Mutating a minibinder against a bacterial ribosomal protein acetyltransferase

The target is the bacterial [ribosomal protein bS18]-alanine N-acetyltransferase: MNIRASEETDLARILQIENSVFQNSAWTRAMISDELTLNVDRKTWVIDSNKELVGYCMLRYGPNEVHLVNMAVDPSLQKMGIGKKLLIHFLDNIPKYSSAYLEVKRGNFPAIKLYLNAGFKDISIREGYYPDGEDAIVMCLNK

The starting design is a minibinder of 63 residues: MKKIFEVEVETSDGRILRITVADTDTFSDLKEKLRKEYPDLDDDAVYRLAMQIFMQIKQKQRQ

Computed backbone of the complex, before any changes:
Amino acid sequence: MNIRASEETDLARILQIENSVFQNSAWTRAMISDELTLNVDRKTWVIDSNKELVGYCMLRYGPNEVHLVNMAVDPSLQKMGIGKKLLIHFLDNIPKYSSAYLEVKRGNFPAIKLYLNAGFKDISIREGYYPDGEDAIVMCLNK
Amino acid sequence: MKKIFEVEVETSDGRILRITVADTDTFSDLKEKLRKEYPDLDDDAVYRLAMQIFMQIKQKQRQ
């Protein structure tokens, strides 16, 4: 498996995974395209397996912080540690002394465990954040 | 179609802001709207508020 910076030509494959993973909650083509635009305030890491893009994580950079705004892995390749590989890679590639932030559904125990094992800590709860009424846990990792 | 709605967000010092957004707005669109409507916000505030709004839009994109 190989992790690389995204290219704008990855859009179609990323949308395919996005729609497969998130279905009704998938971001629009315009939202995904905006994250893939080359700019210093954003980065998307992708992971290839057998010459095919199979996962991605999307980051936004603010003053002294980085926010993980989206992450997905091809459903056919779940349980192969791809999410962990992407997470470790992004954390290794953010500036020292920056804070990394994310939001995760309170009931998404596998994702919460992944983030805890990577060194994230829960710092607050956004009540009723999701359309189904589920809370979001805000998690933070300080480098 | 494109849906327009008003969102309320709170700054770190407790100020309540209201901003009209579209369910198709990208993160970049939201930052630009905040800067235009609230030019007194610094870059950190624009980023944090845009992030809150953007993630809310993501959650409202059902169907």

The site on the target includes a strand and turn running from R60 to V69, a helix bearing M31, D34 and E35, a loop containing S25 and W27, and another loop containing Y129, Y130 and P131. The binder lays its second helix across this surface, while its first helix and the preceding loop approach target D34, D41 and R60. All structures and binding effects here are model predictions, not experimental findings. Each candidate is made from the working design, the best so far, and compared with it.

The first candidate, Q63M, is predicted to be tolerated, with no real gain. The binder's last residue only grazes target N24 as glutamine and finds no lasting partner as methionine. The binder shifts, and its T26 loses a hydrogen bond to target D34. The starting design is kept.

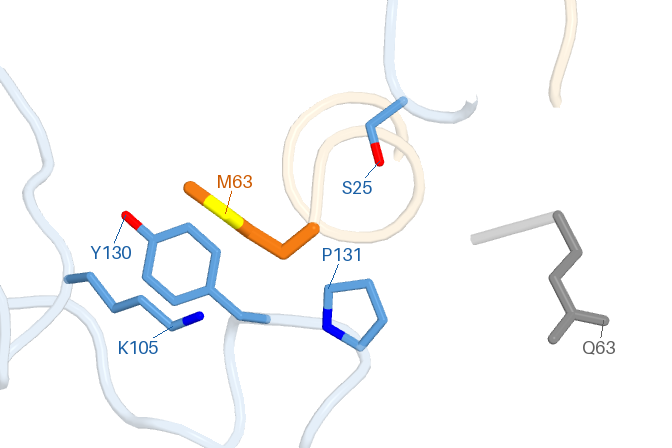
Q63M near target S25, Y130 and P131, with the old side chain gray, the new one orange and target residues blue. Dashes in these pictures mark polar contacts in a single prediction; the text counts only contacts that most of the models share.

F27N is predicted to destabilize the complex. In the binder's first helix, F27 rests against target R60, whereas the asparagine variant cannot be placed reliably. A small polar amide is probably a poor substitute for a ring that can lie along an arginine side chain, so F27 stays.

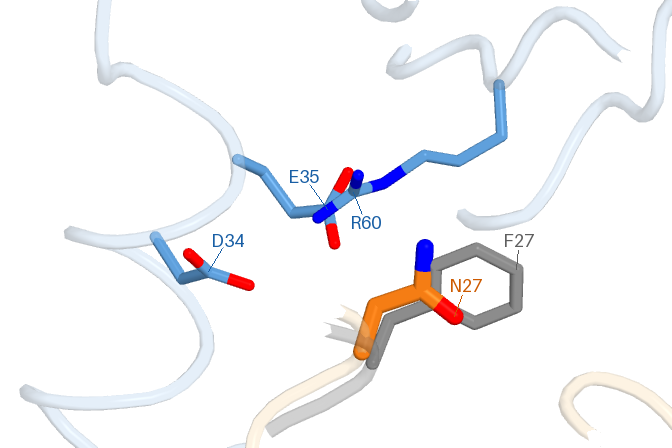
F27N with target D34, E35 and R60.

With T26S/D44L, the modelled interaction is essentially unchanged. Binder T26 lies against target A30 and hydrogen bonds to D34, and serine keeps neither contact. At position 44, contact passes from target P63 to E65. The binder moves, gaining packing along its second helix but losing the polar links from its S28 and K31 to target D34 and D41. Gains and losses may cancel, and the pair is not adopted.

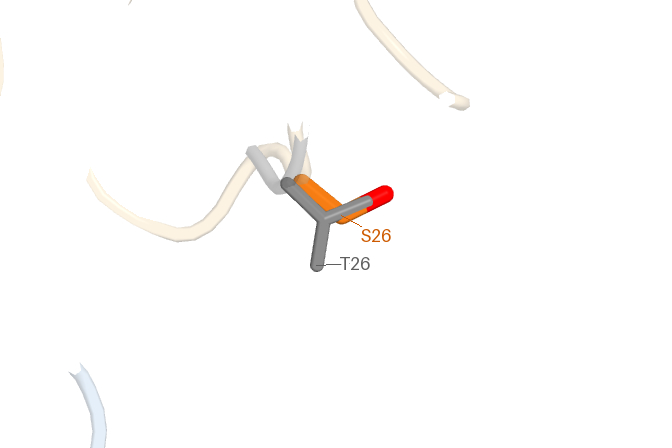
T26S, with no target residue close enough to be drawn.

K58A is expected to hurt. The lysine, in the binder's second helix, leans on target W27, and with alanine the model finds no dependable arrangement for the complex. A methyl group presumably lacks the reach to cover the tryptophan. The mutation is discarded.

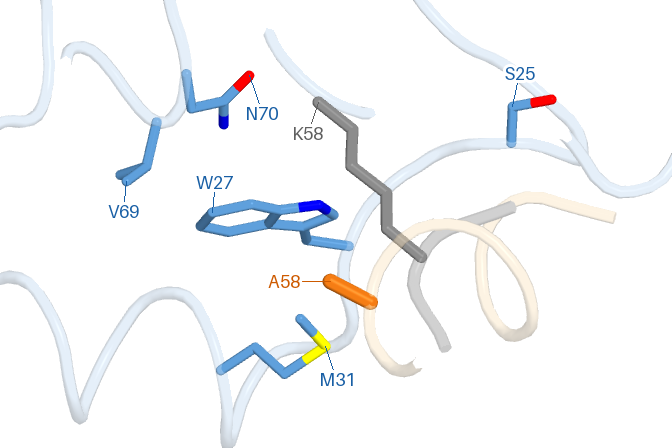
K58A with target W27, M31, V69 and N70.

K58R is predicted to stabilize the complex. Arginine retains the contact with target W27, extends it to M31 and E35, and forms salt bridges with D34 and E35. Its long stem and broad, positive tip seem well suited to this mixture of nonpolar and acidic groups, despite the like charge of target R60 nearby. The binder also resettles: its D44 hydrogen bonds to target N64, its F54 meets target R60, and its T26 leaves the interface. This becomes the working design.

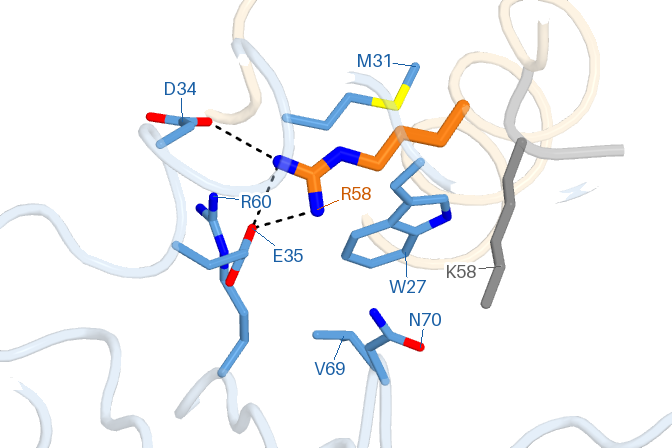
K58R with target W27, M31, D34, E35 and R60.

D44L, now on its own, makes the modelled interaction stronger. Near the start of the second helix, the binder trades its hydrogen bond to target N64 for leucine packing against P63 and E65. The likely benefit is that leucine covers the proline ring without holding a negative charge beside the glutamate. Binder Y47 loses touch with target E65, but the mutation is carried forward.

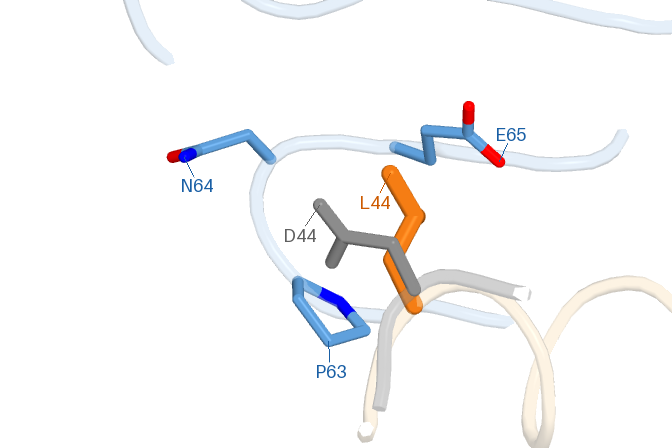
D44L with target P63, N64 and E65.

Y47F is predicted to make little difference. Removing the hydroxyl costs the binder a hydrogen bond to the backbone of target R60, but the ring still lies over Y61, G62 and P63 and now touches E65. This suggests that the ring supplies most of what the position contributes. The working design keeps tyrosine.

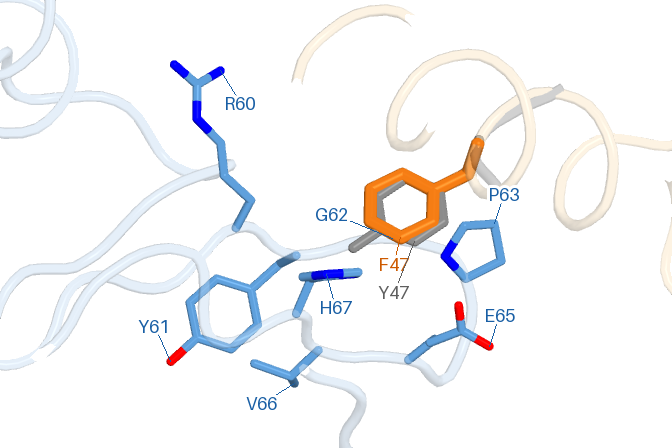
Y47F with target R60, Y61, G62, P63 and E65.

F54M/R62A is predicted to be severely damaging. In the working design, binder F54 contacts target R60, while binder R62, in the tail, touches target S25 and P131 and hydrogen bonds to the S25 backbone. The variant has no reliable placement, so there are no new contacts to inspect, and neither mutation can be blamed alone. The pair is set aside.

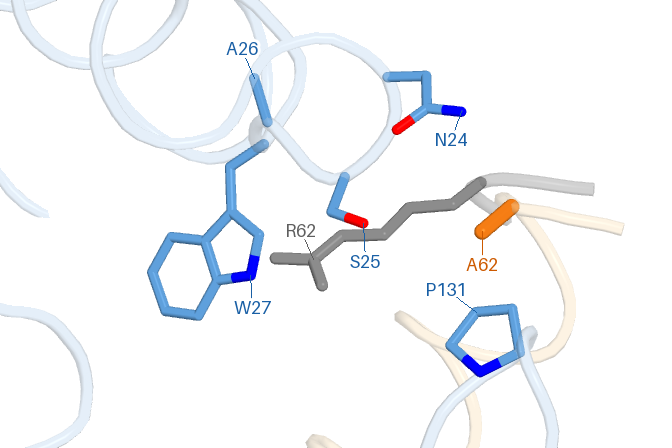
R62A with target S25, W27 and P131.

M51I/Q59H is expected to help. Isoleucine preserves the methionine's contacts with target R60 and H67 but gives up V69. Histidine touches target Y129 and Y130, as glutamine does, and adds P131. Binder Y47 also gains packing on target R60 and E65 and a hydrogen bond to the H67 backbone. A ring may fit the tyrosine and proline loop better, and isoleucine may let Y47 seat more closely, but the two effects cannot be separated. Both mutations enter the working design.

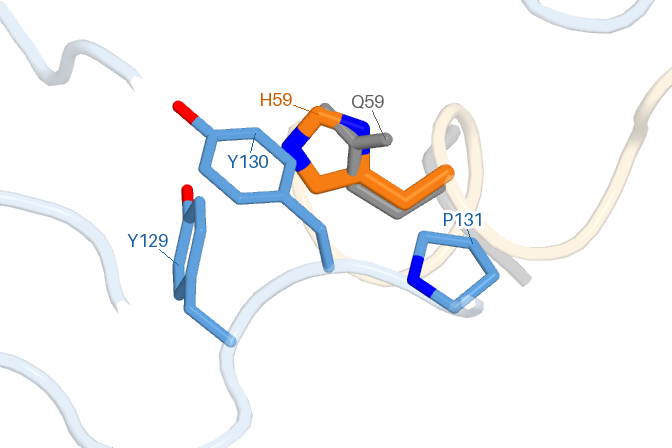
Q59H with target Y129, Y130 and P131.

With F54Y, the modelled interaction gets weaker. The ring leaves target R60 for W27 and M31, and its new hydroxyl hydrogen bonds to E35. Binder R58 gains hydrogen bonds too, but binder Y47 and R48 lose their packing on target E65, and binder I51 parts from target R60. The new polar contacts apparently fail to repay the looser fit along the strand, and the candidate is dropped.

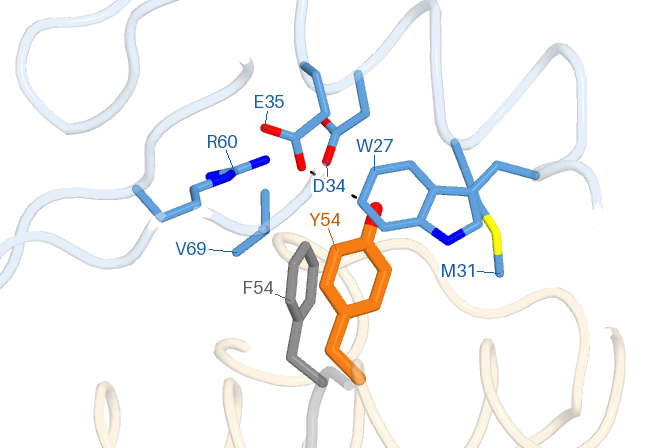
F54Y with target W27, M31, E35 and R60.

M55Y is predicted to destabilize the complex greatly. The binder's methionine sits against target W27 and V69, both largely nonpolar. Tyrosine instead touches target E103 and Y129 and hydrogen bonds to the backbones of L68 and E103. The binder is displaced, and its Y47, R48 and I51 each lose packing with the target. The rigid ring is probably too bulky for the space that flexible methionine occupies, so M55 remains.

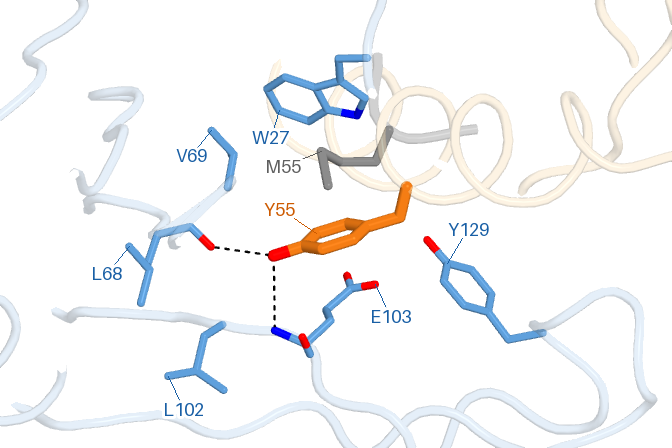
M55Y with target W27, L68, V69, E103 and Y129.

D43E/Q52Y is expected to hurt badly. Binder D43 only brushes target P63, and binder Q52 rests on target R126. After both are enlarged, the model cannot dock the binder with confidence. Crowding by the tyrosine is conceivable, but the contacts do not establish a cause, and neither mutation is kept.

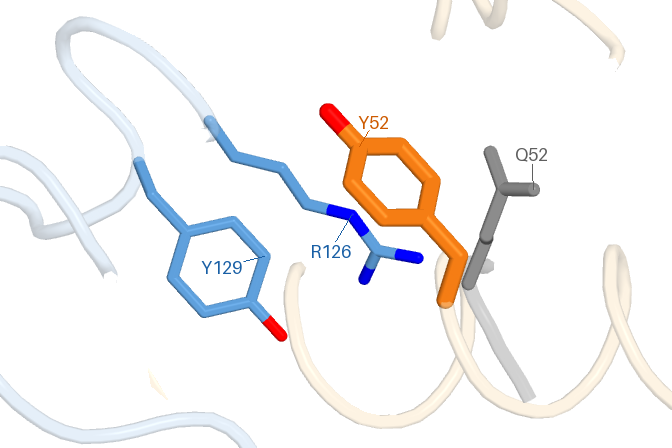
Q52Y with target R126 and Y129.

R48H/H59L makes the modelled interaction much weaker. At binder position 48, a salt bridge to target E65 gives way to a hydrogen bond, with added packing on target Y101. Leucine at 59 touches the same target Y129, Y130 and P131 as histidine. Losing the charge pair is a plausible cause, since histidine is mostly neutral, although leucine may also fit its loop less well. The working design stands.

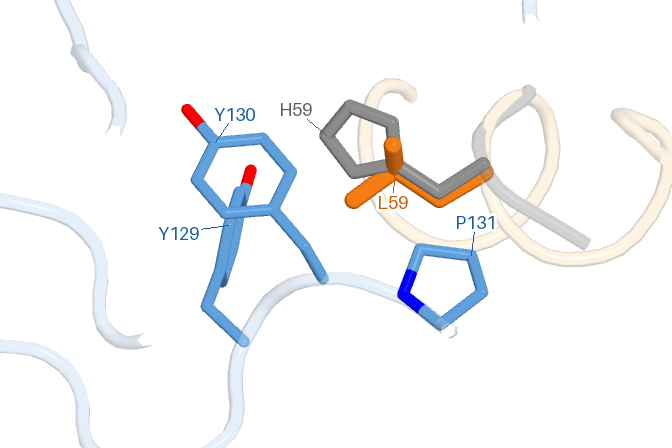
H59L with target Y129, Y130 and P131.

F54M/R62A returns, now alongside I51 and H59, and is predicted to be advantageous. Methionine keeps the phenylalanine's contact with target R60. Alanine still touches target S25 but gives up the arginine's hydrogen bonds and its contact with P131. Binder Q63 gains a backbone-to-backbone hydrogen bond with target A26, while binder R58 and Q61 each lose an interaction with target M31. Perhaps H59, which now covers target P131, makes R62 dispensable. Whatever the cause, the same pair has opposite predicted effects in two backgrounds, and this time it is adopted.

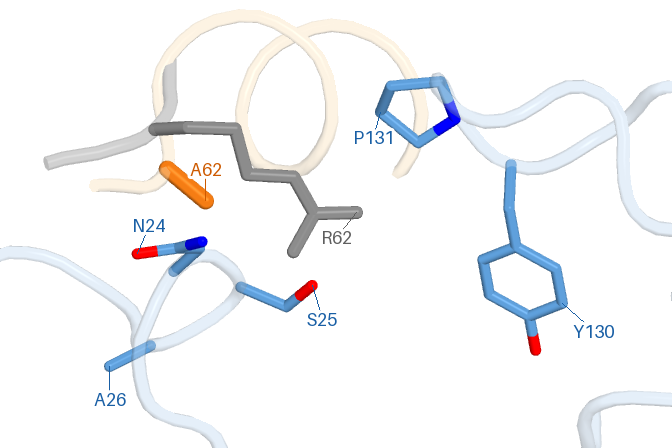
R62A with target S25, A26 and P131.

K36R is expected to be neutral. Neither lysine nor arginine at this position in the binder's first helix makes a persistent contact with the target, and the charge is conserved. The working design retains lysine.

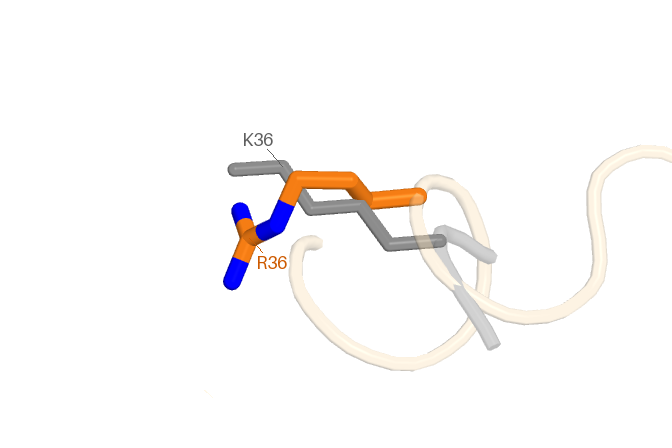
K36R, with no target residue within drawing range.

R58V is predicted to be highly damaging. It removes the side chain that spans target W27 and M31 and pairs with D34 and E35, and no trustworthy complex emerges. Like alanine, valine is short and uncharged, which supports the inference that this position needs reach and benefits from positive charge. R58 is kept.

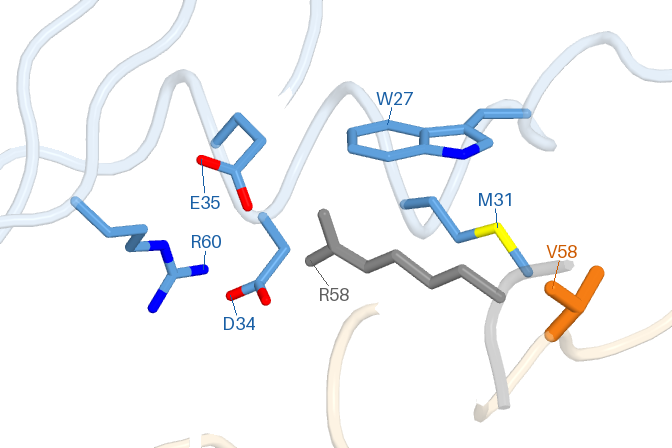
R58V with target W27, M31, D34 and E35.

T26S, this time alone, is predicted to stabilize the complex. In the current arrangement, neither threonine nor serine in this binder loop stays in contact with the target, so the contacts do not explain the gain. The serine joins the working design.

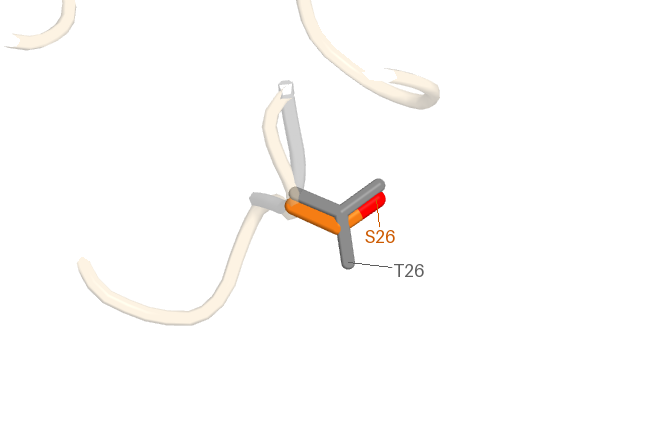
T26S, with no target residue near enough to appear.

With A62M/Q63P, the modelled interaction weakens. Methionine extends the binder's contact from target S25 to W27, and binder Q61 regains target M31. Proline, however, merely grazes target N24, and the backbone hydrogen bond to A26 disappears. Proline restricts the backbone and has no amide hydrogen to donate, which could account for the loss, though the methionine may share responsibility. The pair is not adopted.

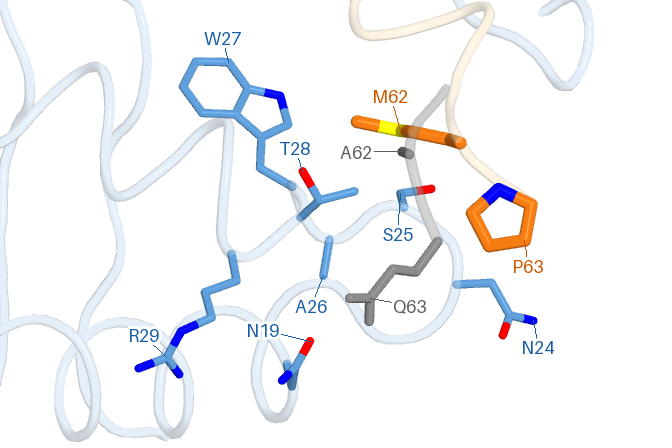
A62M/Q63P with target N24, S25, A26 and W27.

The best design overall carries T26S/D44L/M51I/F54M/K58R/Q59H/R62A. Its interface is modelled with confidence, and it is predicted to form a far more stable complex than the starting design.

Its sequence is: MKKIFEVEVETSDGRILRITVADTDSFSDLKEKLRKEYPDLDDLAVYRLAIQIMMQIRHKQAQ

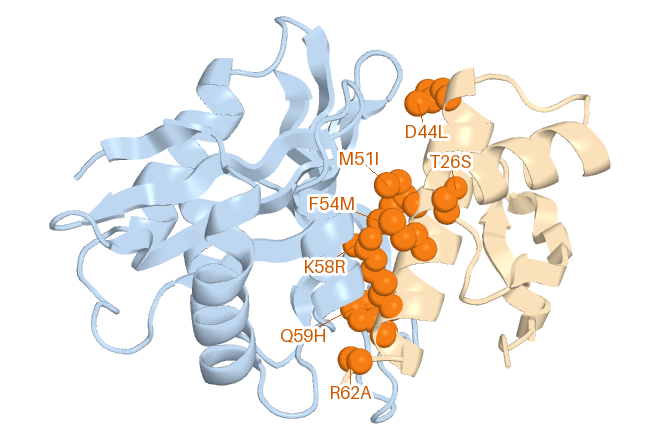
The whole final complex, with the target pale blue, the binder pale orange and the side chains that differ from the start as orange spheres.

Against this target, the predictions favor a binder whose second helix carries most of the interface. The clearest preference is for arginine at binder position 58, long enough to lie across target W27 and M31 and charged to pair with D34 and E35. Along the target's strand and turn, they favor leucine at 44 against P63 and E65, and an aromatic ring at 47, with its hydroxyl optional. Phenylalanine at binder position 27 and nonpolar residues at 51 and 54 cover target R60, while flexible methionine at 55 fits against target W27 and V69.

Other preferences rest on paired mutations and are less certain: arginine at binder position 48 opposite target E65, histidine at 59 against target Y129 to P131, and a tail with alanine at 62 and a backbone able to bond to target A26. Methionine at 54 and alanine at 62 are favored only with I51 and H59 present, and serine at 26 is favored without an evident contact.

The predictions argue against short, uncharged side chains at 58, asparagine at 27, tyrosine at 54 or 55, and the pairs D43E/Q52Y, R48H/H59L and A62M/Q63P. In these models, an added hydrogen bond is a poor bargain when it comes with a loss of packing along the target's strand.